Client: The target is a PIN domain-containing protein from Sphingomonas, possibly just one domain of it: MIVTLDTNVLYYATDSLNRDKQIIARSVLDRIVTLESLLTTQVLGEFLAVVRRKNPADFSDACALVSLWSRVLPIVGTTPDNLLAAAALAQRYRLQFWDSLIIAVARSADVEVMLTEDMQDGAVIDGVRLLNPFNPANRAALDALLAP

The starting design is a 73-residue minibinder: SRRERRRIRAAKEYRVKVLDYLRAGGKTTLEDAKAAAKKIVDEVIPDDPEEEREEGREQVVEFLKVLAGYLAN

Modelled complex:
Amino acid sequence: MIVTLDTNVLYYATDSLNRDKQIIARSVLDRIVTLESLLTTQVLGEFLAVVRRKNPADFSDACALVSLWSRVLPIVGTTPDNLLAAAALAQRYRLQFWDSLIIAVARSADVEVMLTEDMQDGAVIDGVRLLNPFNPANRAALDALLAP
Amino acid sequence: SRRERRRIRAAKEYRVKVLDYLRAGGKTTLEDAKAAAKKIVDEVIPDDPEEEREEGREQVVEFLKVLAGYLAN
Repeated sequence: MIVTLDTNVLYYATDSLNRDKQIIARSVLDRIVTLESLLTTQVLGEFLAVVRRKNPADFSDACALVSLWSRVLPIVGTTPDNLLAAAALAQRYRLQFWDSLIIAVARSADVEVMLTEDMQDGAVIDGVRLLNPFNPANRAALDALLAP
Repeated sequence: SRRERRRIRAAKEYRVKVLDYLRAGGKTTLEDAKAAAKKIVDEVIPDDPEEEREEGREQVVEFLKVLAGYLAN
């Protein structure tokens, strides 16, 4: 089972203003290192952009985190075929285009689960299951997914 | 896709074994890291071509450096 993360999970790991979500996000990141996992260049880019905009004092630390994750996890880039698949997903599922692109790239890399807060929790889009790690109702599913 | 899935699985097994090694007090000097990398790659992909095994050893050495620093913090 191959797992990936959306931008909001990475952002909360650095967000000291929301300590409860930060703790959960950091726990997820610690566990994902021992799982079949990957990150996408789009998610890493969006993470840097959000930190730079919302917490510019943390930007240097965010760059260091991206460097660390890129050295230990597989990183998947975007292809032209991914862009076309994303366009079809956005139309079919009425998604924002950039959300559809993350899913299309994940699908092309055989990702089965994406951890995210902002998309439909529990939905399956093109074979990618979306799971909100911050929803207490998902605790059992999250623990099962993240078990060694 | 099947080859890439194998690489993702192998990299995960490397990270698990690297973390186990570090938590057991394994040393990360260059000489020790290279010896640990050889052992780990031999356990994970014993039958793969030498080119892939060499690439794996380089990857494990990198994991040892990065994850040792991460655990220290």

Where do they meet?

Consultant: All structures and outcomes here are computed, with binding judged by a model's score for the interface rather than by experiment. The binder's first helix lies along the target's Val33 to Glu36, also reaching Ile2, Pro74 and Asp110. Its third helix rests against the target's Leu68, Arg71 and Val72.

Client: The first round changes the binder with Arg9→Lys, Glu62→Asp and Leu67→Trp. What happens?

Consultant: The trio is predicted to destabilize the complex greatly, leaving no reliable pose. Originally, Arg9 and Glu62 form salt bridges with the target's Glu36 and Arg71, and Leu67 touches its Val72. Shorter charged side chains may miss their partners, or tryptophan may crowd the site. The starting design stays.

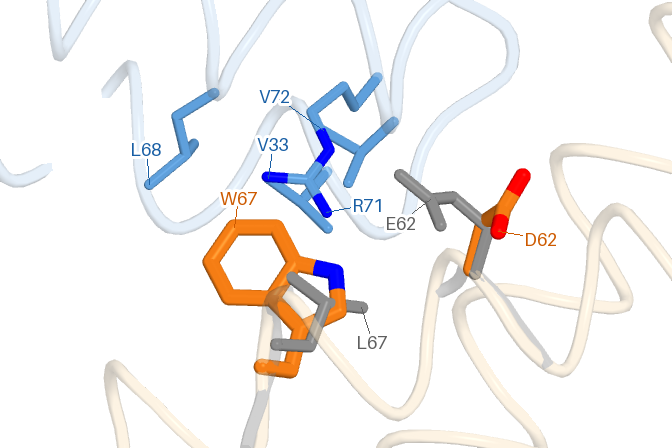
Leu67→Trp and Glu62→Asp overlaid on the earlier pose, with old side chains gray, new ones orange, and target Val33, Leu68, Arg71 and Val72 blue. Dashes in these pictures mark polar contacts in a single prediction; only those that persist from model to model count as bonds in the text.

Client: What about Tyr70→Phe?

Consultant: It is about level by the score, so it isn't kept. Removing the hydroxyl trades a hydrogen bond to the target's Asp30 for nonpolar contact with its Leu68, perhaps an even exchange.

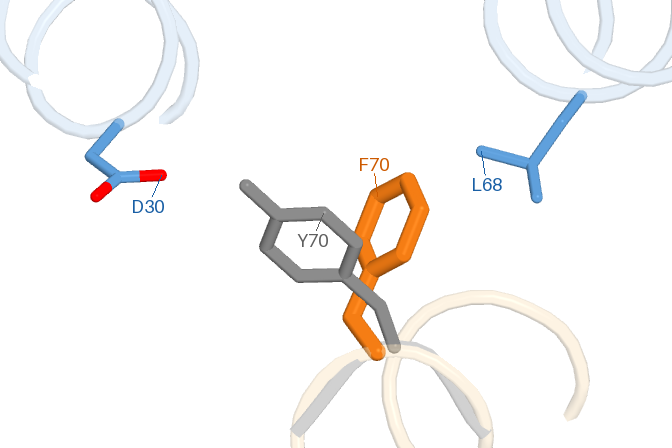
Tyr70→Phe with target Asp30 and Leu68.

Client: And Lys12→Glu?

Consultant: That is far inferior by the score, with no dependable pose. Lys12, in the first helix, lies against the target's Thr34, Leu35 and Glu36. Glutamate probably brings repulsion from Glu36 and offers less hydrocarbon for packing.

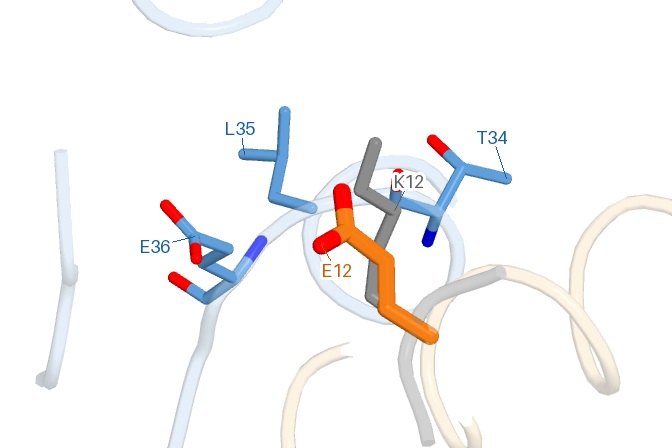
Lys12→Glu with target Thr34, Leu35 and Glu36.

Client: How do Arg9→Lys, Arg15→Lys and Val66→Ile fare?

Consultant: They are predicted to destabilize the complex severely, and its geometry becomes uncertain. Arg15 hydrogen-bonds to the target's backbone at Val33, Leu35 and Val72, a network lysine's single amino group could struggle to reproduce. But the Arg9 bridge and Val66's packing are also at stake, so the cause is unresolved.

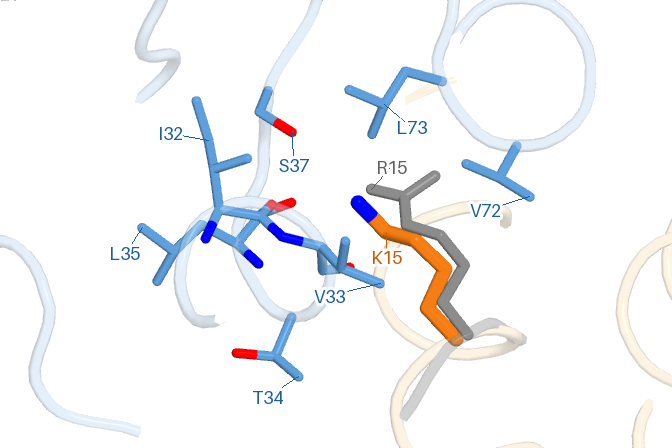
Arg15→Lys overlaid on the earlier pose, with target residues including Val33, Leu35 and Val72.

Client: What does Val16→Lys do?

Consultant: By the score it is much inferior, and no convincing pose emerges. Val16 sits against the target's Thr34, a spot that apparently suits a compact nonpolar side chain better than a long, charged one.

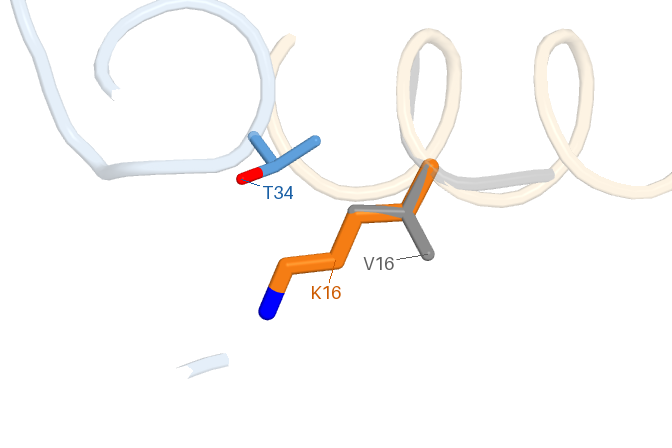
Val16→Lys overlaid on the earlier pose, with target Thr34.

Client: Suppose we combine Arg9→Glu, Leu67→Phe and Gly69→Glu?

Consultant: A large destabilization is predicted, without a credible pose. Glu9 would replace the bridge to the target's Glu36 with like-charge repulsion, a plausible cause. In the third helix, Leu67 touches the target's Val72 and Gly69 has no lasting contact, but neither swap can be judged separately.

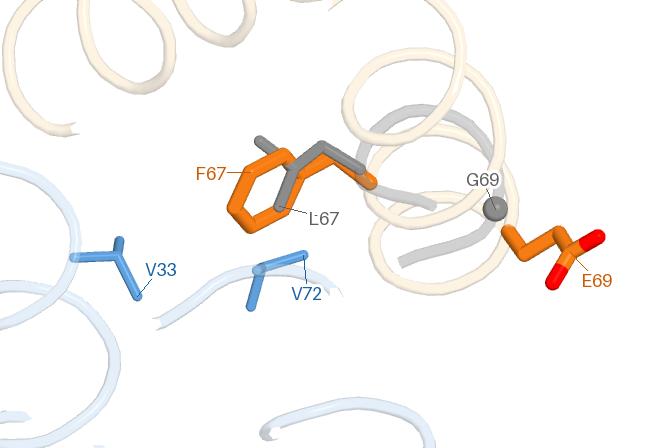
Leu67→Phe and Gly69→Glu with target Val33 and Val72.

Client: What about Glu4→Leu?

Consultant: This swap is predicted to stabilize the complex, giving a new best design so far. Glu4, early in the first helix, has no persistent target contact, whereas leucine reaches the target's Ala109. Covering that small nonpolar side chain probably extends the hydrophobic interface.

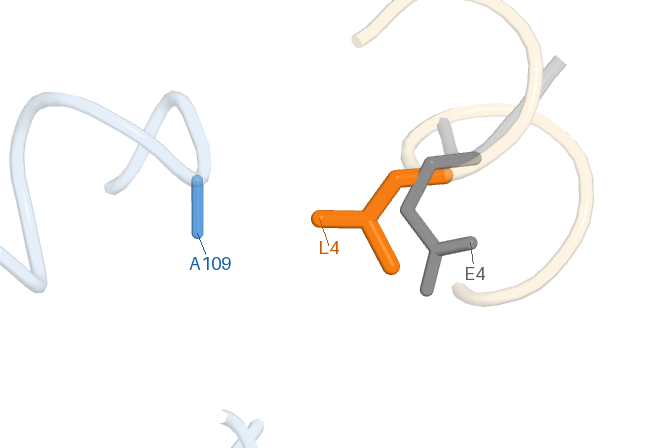
Glu4→Leu with target Ala109.

Client: With Leu4 in place, how does Tyr70→Phe compare?

Consultant: Again the score is essentially unchanged. The same bond to the target's Asp30 gives way to contact with its Leu68, suggesting that the hydroxyl is dispensable. Tyr70 stays.

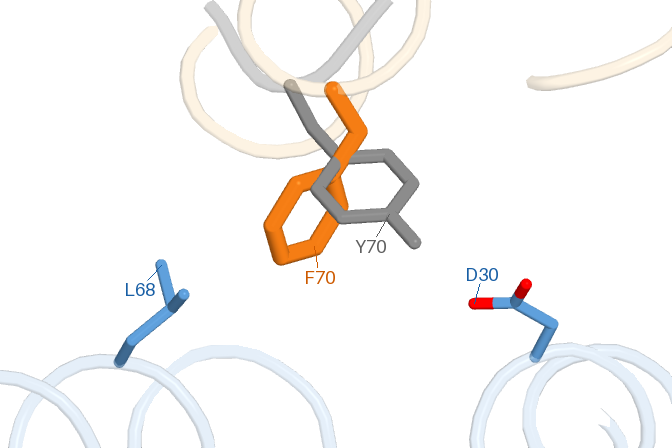
Tyr70→Phe with target Asp30 and Leu68.

Client: And Ala11→Pro, Lys12→His and Arg15→Trp?

Consultant: The variant is far inferior by the score, and it docks differently. Position 11 shifts from grazing the target's Pro74 to grazing its Arg71 and Val72. His12 bonds to the target's Val33 backbone but lacks lysine's contacts with Leu35 and Glu36. Trp15 meets the target's Val33, Leu68, Trp69 and Val72, without arginine's backbone bonds. Proline may also distort the helix, so several causes are possible.

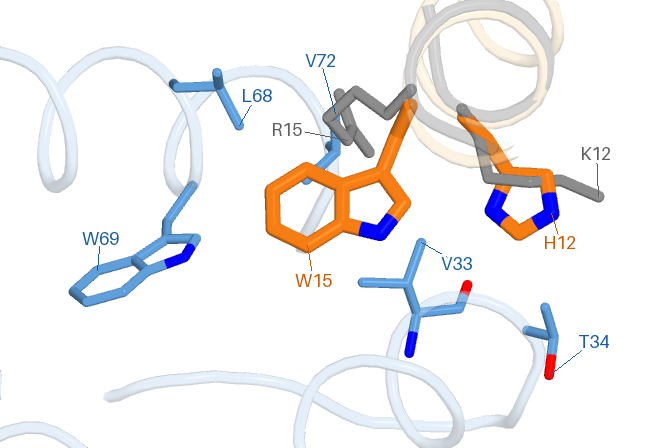
Arg15→Trp and Lys12→His, the old binder overlaid on the new pose, with target Val33, Thr34, Leu68, Trp69 and Val72.

Client: What comes of Arg15→Asn, Leu19→Val and Lys65→Tyr?

Consultant: The result is inferior by the score. Asn15 keeps backbone bonds to the target's Val33 and Val72, but loses the one to Leu35 and the packing against Val72 and Leu73, which may explain the decline. Position 19 remains marginal, and Tyr65 removes a like charge near the target's Arg71 without gaining a contact. New contacts from Leu4 and Ala11 to the target's Val76 and Pro74 don't compensate.

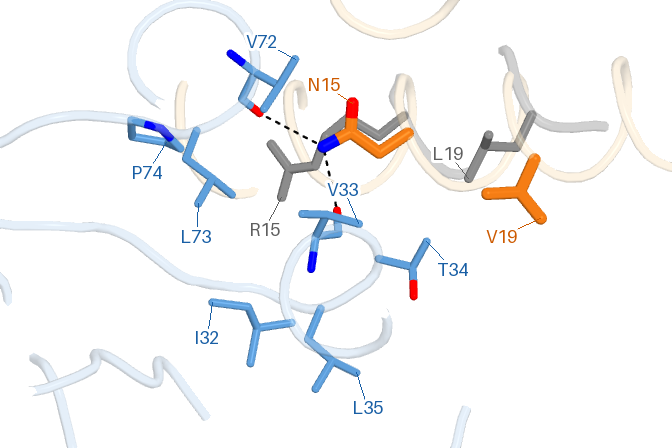
Arg15→Asn and Leu19→Val with target residues including Val33, Thr34, Leu35, Val72 and Leu73.

Client: How about Ile8→Val, Arg9→Gln and Phe63→Tyr?

Consultant: These are predicted to destabilize the complex sharply, and the binder cannot be placed reliably. Ile8 nestles among the target's Ile2, Glu36 and Pro74, where valine would fill less space. Gln9 cannot form a salt bridge, and Tyr63 adds polarity to a ring that touches the target's Val72. Any could contribute.

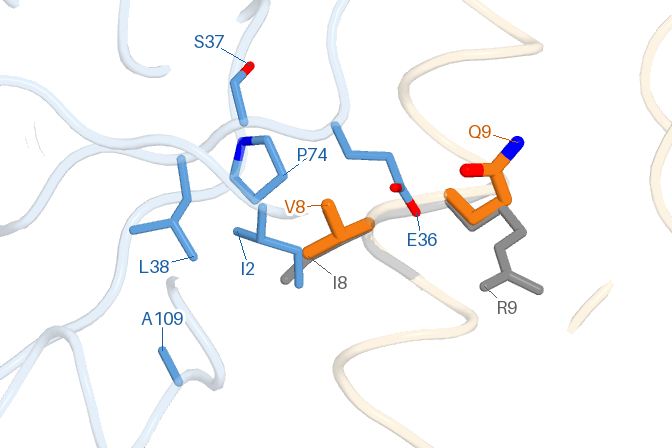
Ile8→Val and Arg9→Gln with target residues including Ile2, Glu36 and Pro74.

Client: And Ser1→Ile, Arg5→Glu and Val66→Ile?

Consultant: That set is much inferior by the score, with no trustworthy pose. In the best design so far, Ser1 hydrogen-bonds to the target's Asp110, and Arg5 forms a salt bridge with it. Isoleucine cannot make that side-chain bond and glutamate would likely repel Asp110, though a role for Ile66 isn't excluded.

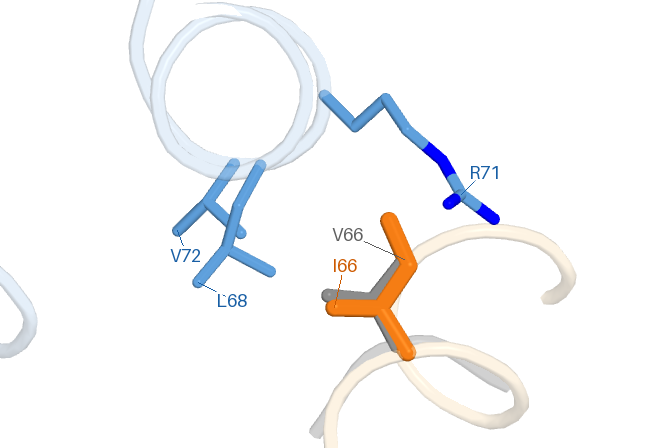
Val66→Ile overlaid on the earlier pose, with target Leu68, Arg71 and Val72.

Client: What follows from Arg9→Glu, Asp20→Ala and Val66→Ala?

Consultant: The prediction is strong destabilization and no settled pose. Asp20 has no regular target contact, so suspicion falls on the reversed charge facing the target's Glu36 and on alanine's poorer reach toward its Leu68, Arg71 and Val72.

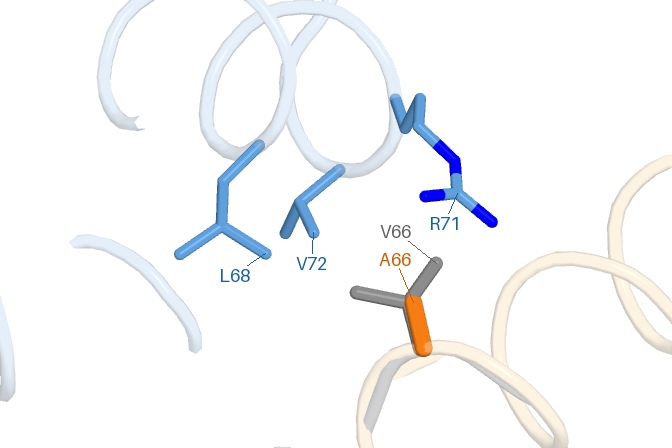
Val66→Ala overlaid on the earlier pose, with target Leu68, Arg71 and Val72.

Client: What about Arg3→Lys, Phe63→Asn and Leu67→Phe?

Consultant: This combination is superior by the score and becomes the best design so far, with all three swaps carried forward. Phe67 spans the target's Val33 and Val72, where leucine meets only Val72. Asn63 merely brushes that valine and Arg71, and position 3 stays off the interface. Elsewhere, Ile8 gains the target's Leu38 and Ala11 its Pro74, while Arg15 gains a hydrogen bond to its Ser37 but stops packing against Val72. Wider nonpolar coverage may help, though no single swap can take the credit.

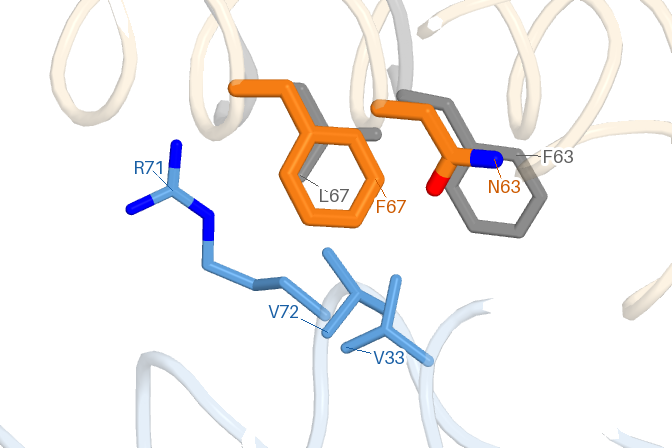
Leu67→Phe and Phe63→Asn with target Val33, Arg71 and Val72.

Client: From there, how do Val66→Ala, Phe67→Val and Tyr70→Phe do?

Consultant: They are predicted to destabilize the complex greatly. Ala66 only skims the target's Leu68, Arg71 and Val72, and Val67 loses hold of both target valines. Phe70 adds just faint contacts, and Arg15 returning to the target's Val72 is no rescue. Shrinking two neighbors probably leaves this patch underfilled.

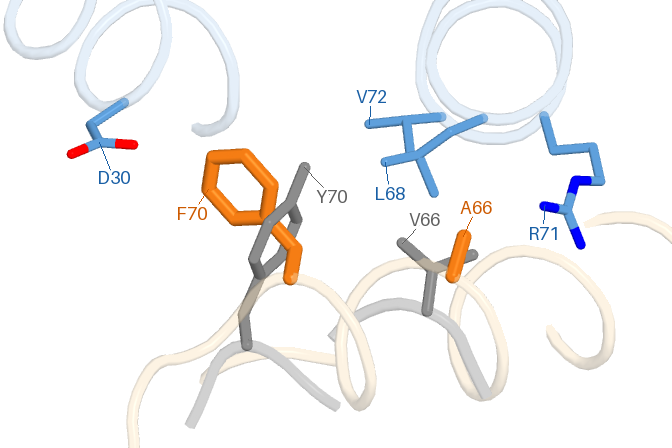
Val66→Ala and Tyr70→Phe with target Asp30, Leu68, Arg71 and Val72.

Client: And Phe67→Val alone?

Consultant: It is inferior by the score, though less so. Valine appears too short to reach the target's Val33 and Val72, so the ring stays. The previous round's larger drop likely involves Ala66, since Phe70 makes little difference in its solo rounds.

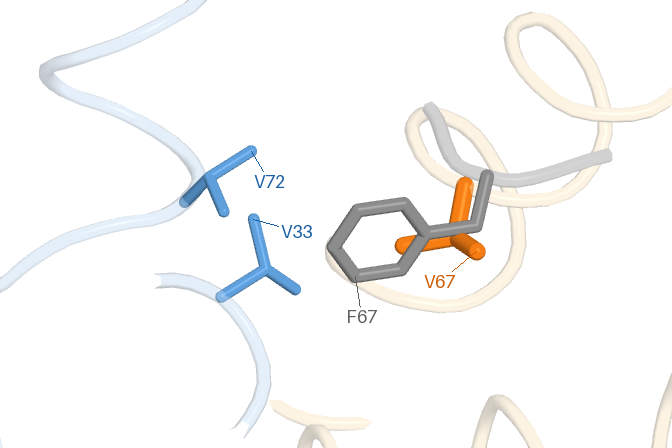
Phe67→Val with target Val33 and Val72.

Client: What does Glu31→Asp do?

Consultant: The score hardly moves, and the swap isn't adopted. Position 31, in the binder's second helix, makes no sustained target contact with either side chain. Arg15 regains contact with the target's Val72, to no evident benefit.

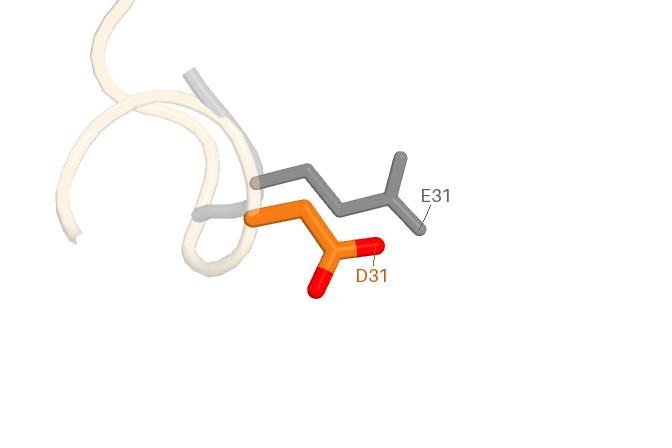
Glu31→Asp, with no target residue near enough to draw.

Client: How do Ile8→Phe, Lys12→Arg and Glu62→Arg compare?

Consultant: They are far inferior by the score, and the pose is no longer well defined. Phe8 may overfill the space among the target's Ile2, Glu36, Leu38 and Pro74. Arg12 keeps the charge but changes shape, while Arg62 would turn the bridge to the target's Arg71 into repulsion. Their effects can't be separated.

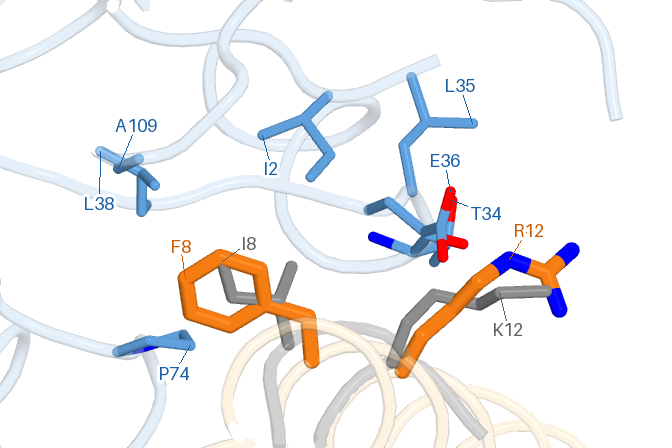
Ile8→Phe and Lys12→Arg with target residues including Ile2, Thr34, Glu36, Leu38 and Pro74.

Client: And Leu4→Ala, Lys65→Arg and Val66→Ile?

Consultant: Together they are predicted to destabilize the complex. Ala4 loses the target's Ala109, while Ile66 keeps valine's partners and Arg65 gives up only a faint contact. Ile8's contact with the target's Leu38 and Arg15's bond to its Ser37 also disappear. Losing Leu4 is a plausible cause, given its earlier benefit.

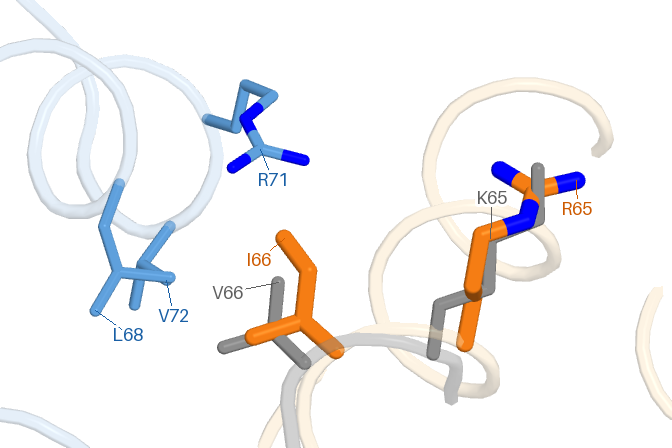
Val66→Ile and Lys65→Arg with target Leu68, Arg71 and Val72.

Client: Which design is best overall?

Consultant: The one carrying Arg3→Lys, Glu4→Leu, Phe63→Asn and Leu67→Phe is far superior to the start by the score, with a confidently predicted interface. Its sequence is: SRKLRRRIRAAKEYRVKVLDYLRAGGKTTLEDAKAAAKKIVDEVIPDDPEEEREEGREQVVENLKVFAGYLAN

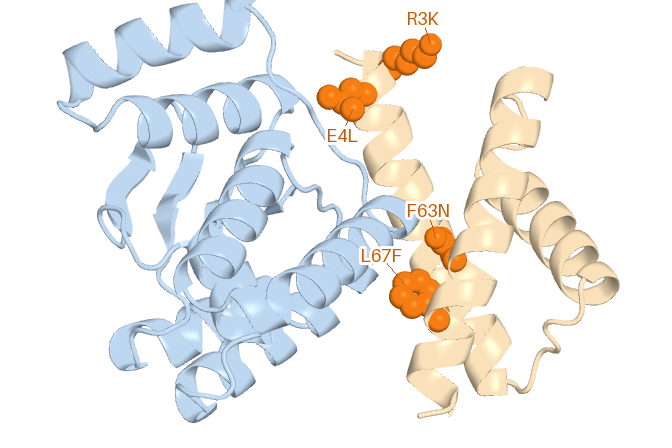
The whole final complex, target pale blue and binder pale orange, with side chains that differ from the start as orange spheres.

Client: So what does this target want from a binder?

Consultant: The predictions favor nonpolar packing flanked by complementary charges. Single swaps support leucine at binder position 4 against the target's Ala109, lysine at 12 beside its Glu36, compact valine at 16 against its Thr34, and phenylalanine at 67 across its Val33 and Val72.

Combined swaps suggest, less firmly, keeping Ile8 against the target's Ile2, Leu38 and Pro74, Val66 against its Leu68 and Val72, and Arg15 bonded to its backbone. They also favor Arg5, Arg9 and Glu62 opposite the target's Asp110, Glu36 and Arg71, respectively. Every variant replacing Arg9 loses a reliable pose, although each has other changes.

Binder positions 31 and 70 appear to tolerate conservative swaps. The predictions argue against reversing the interface charges, putting lysine at 16, or shrinking the nonpolar side chains at 4, 66 and 67.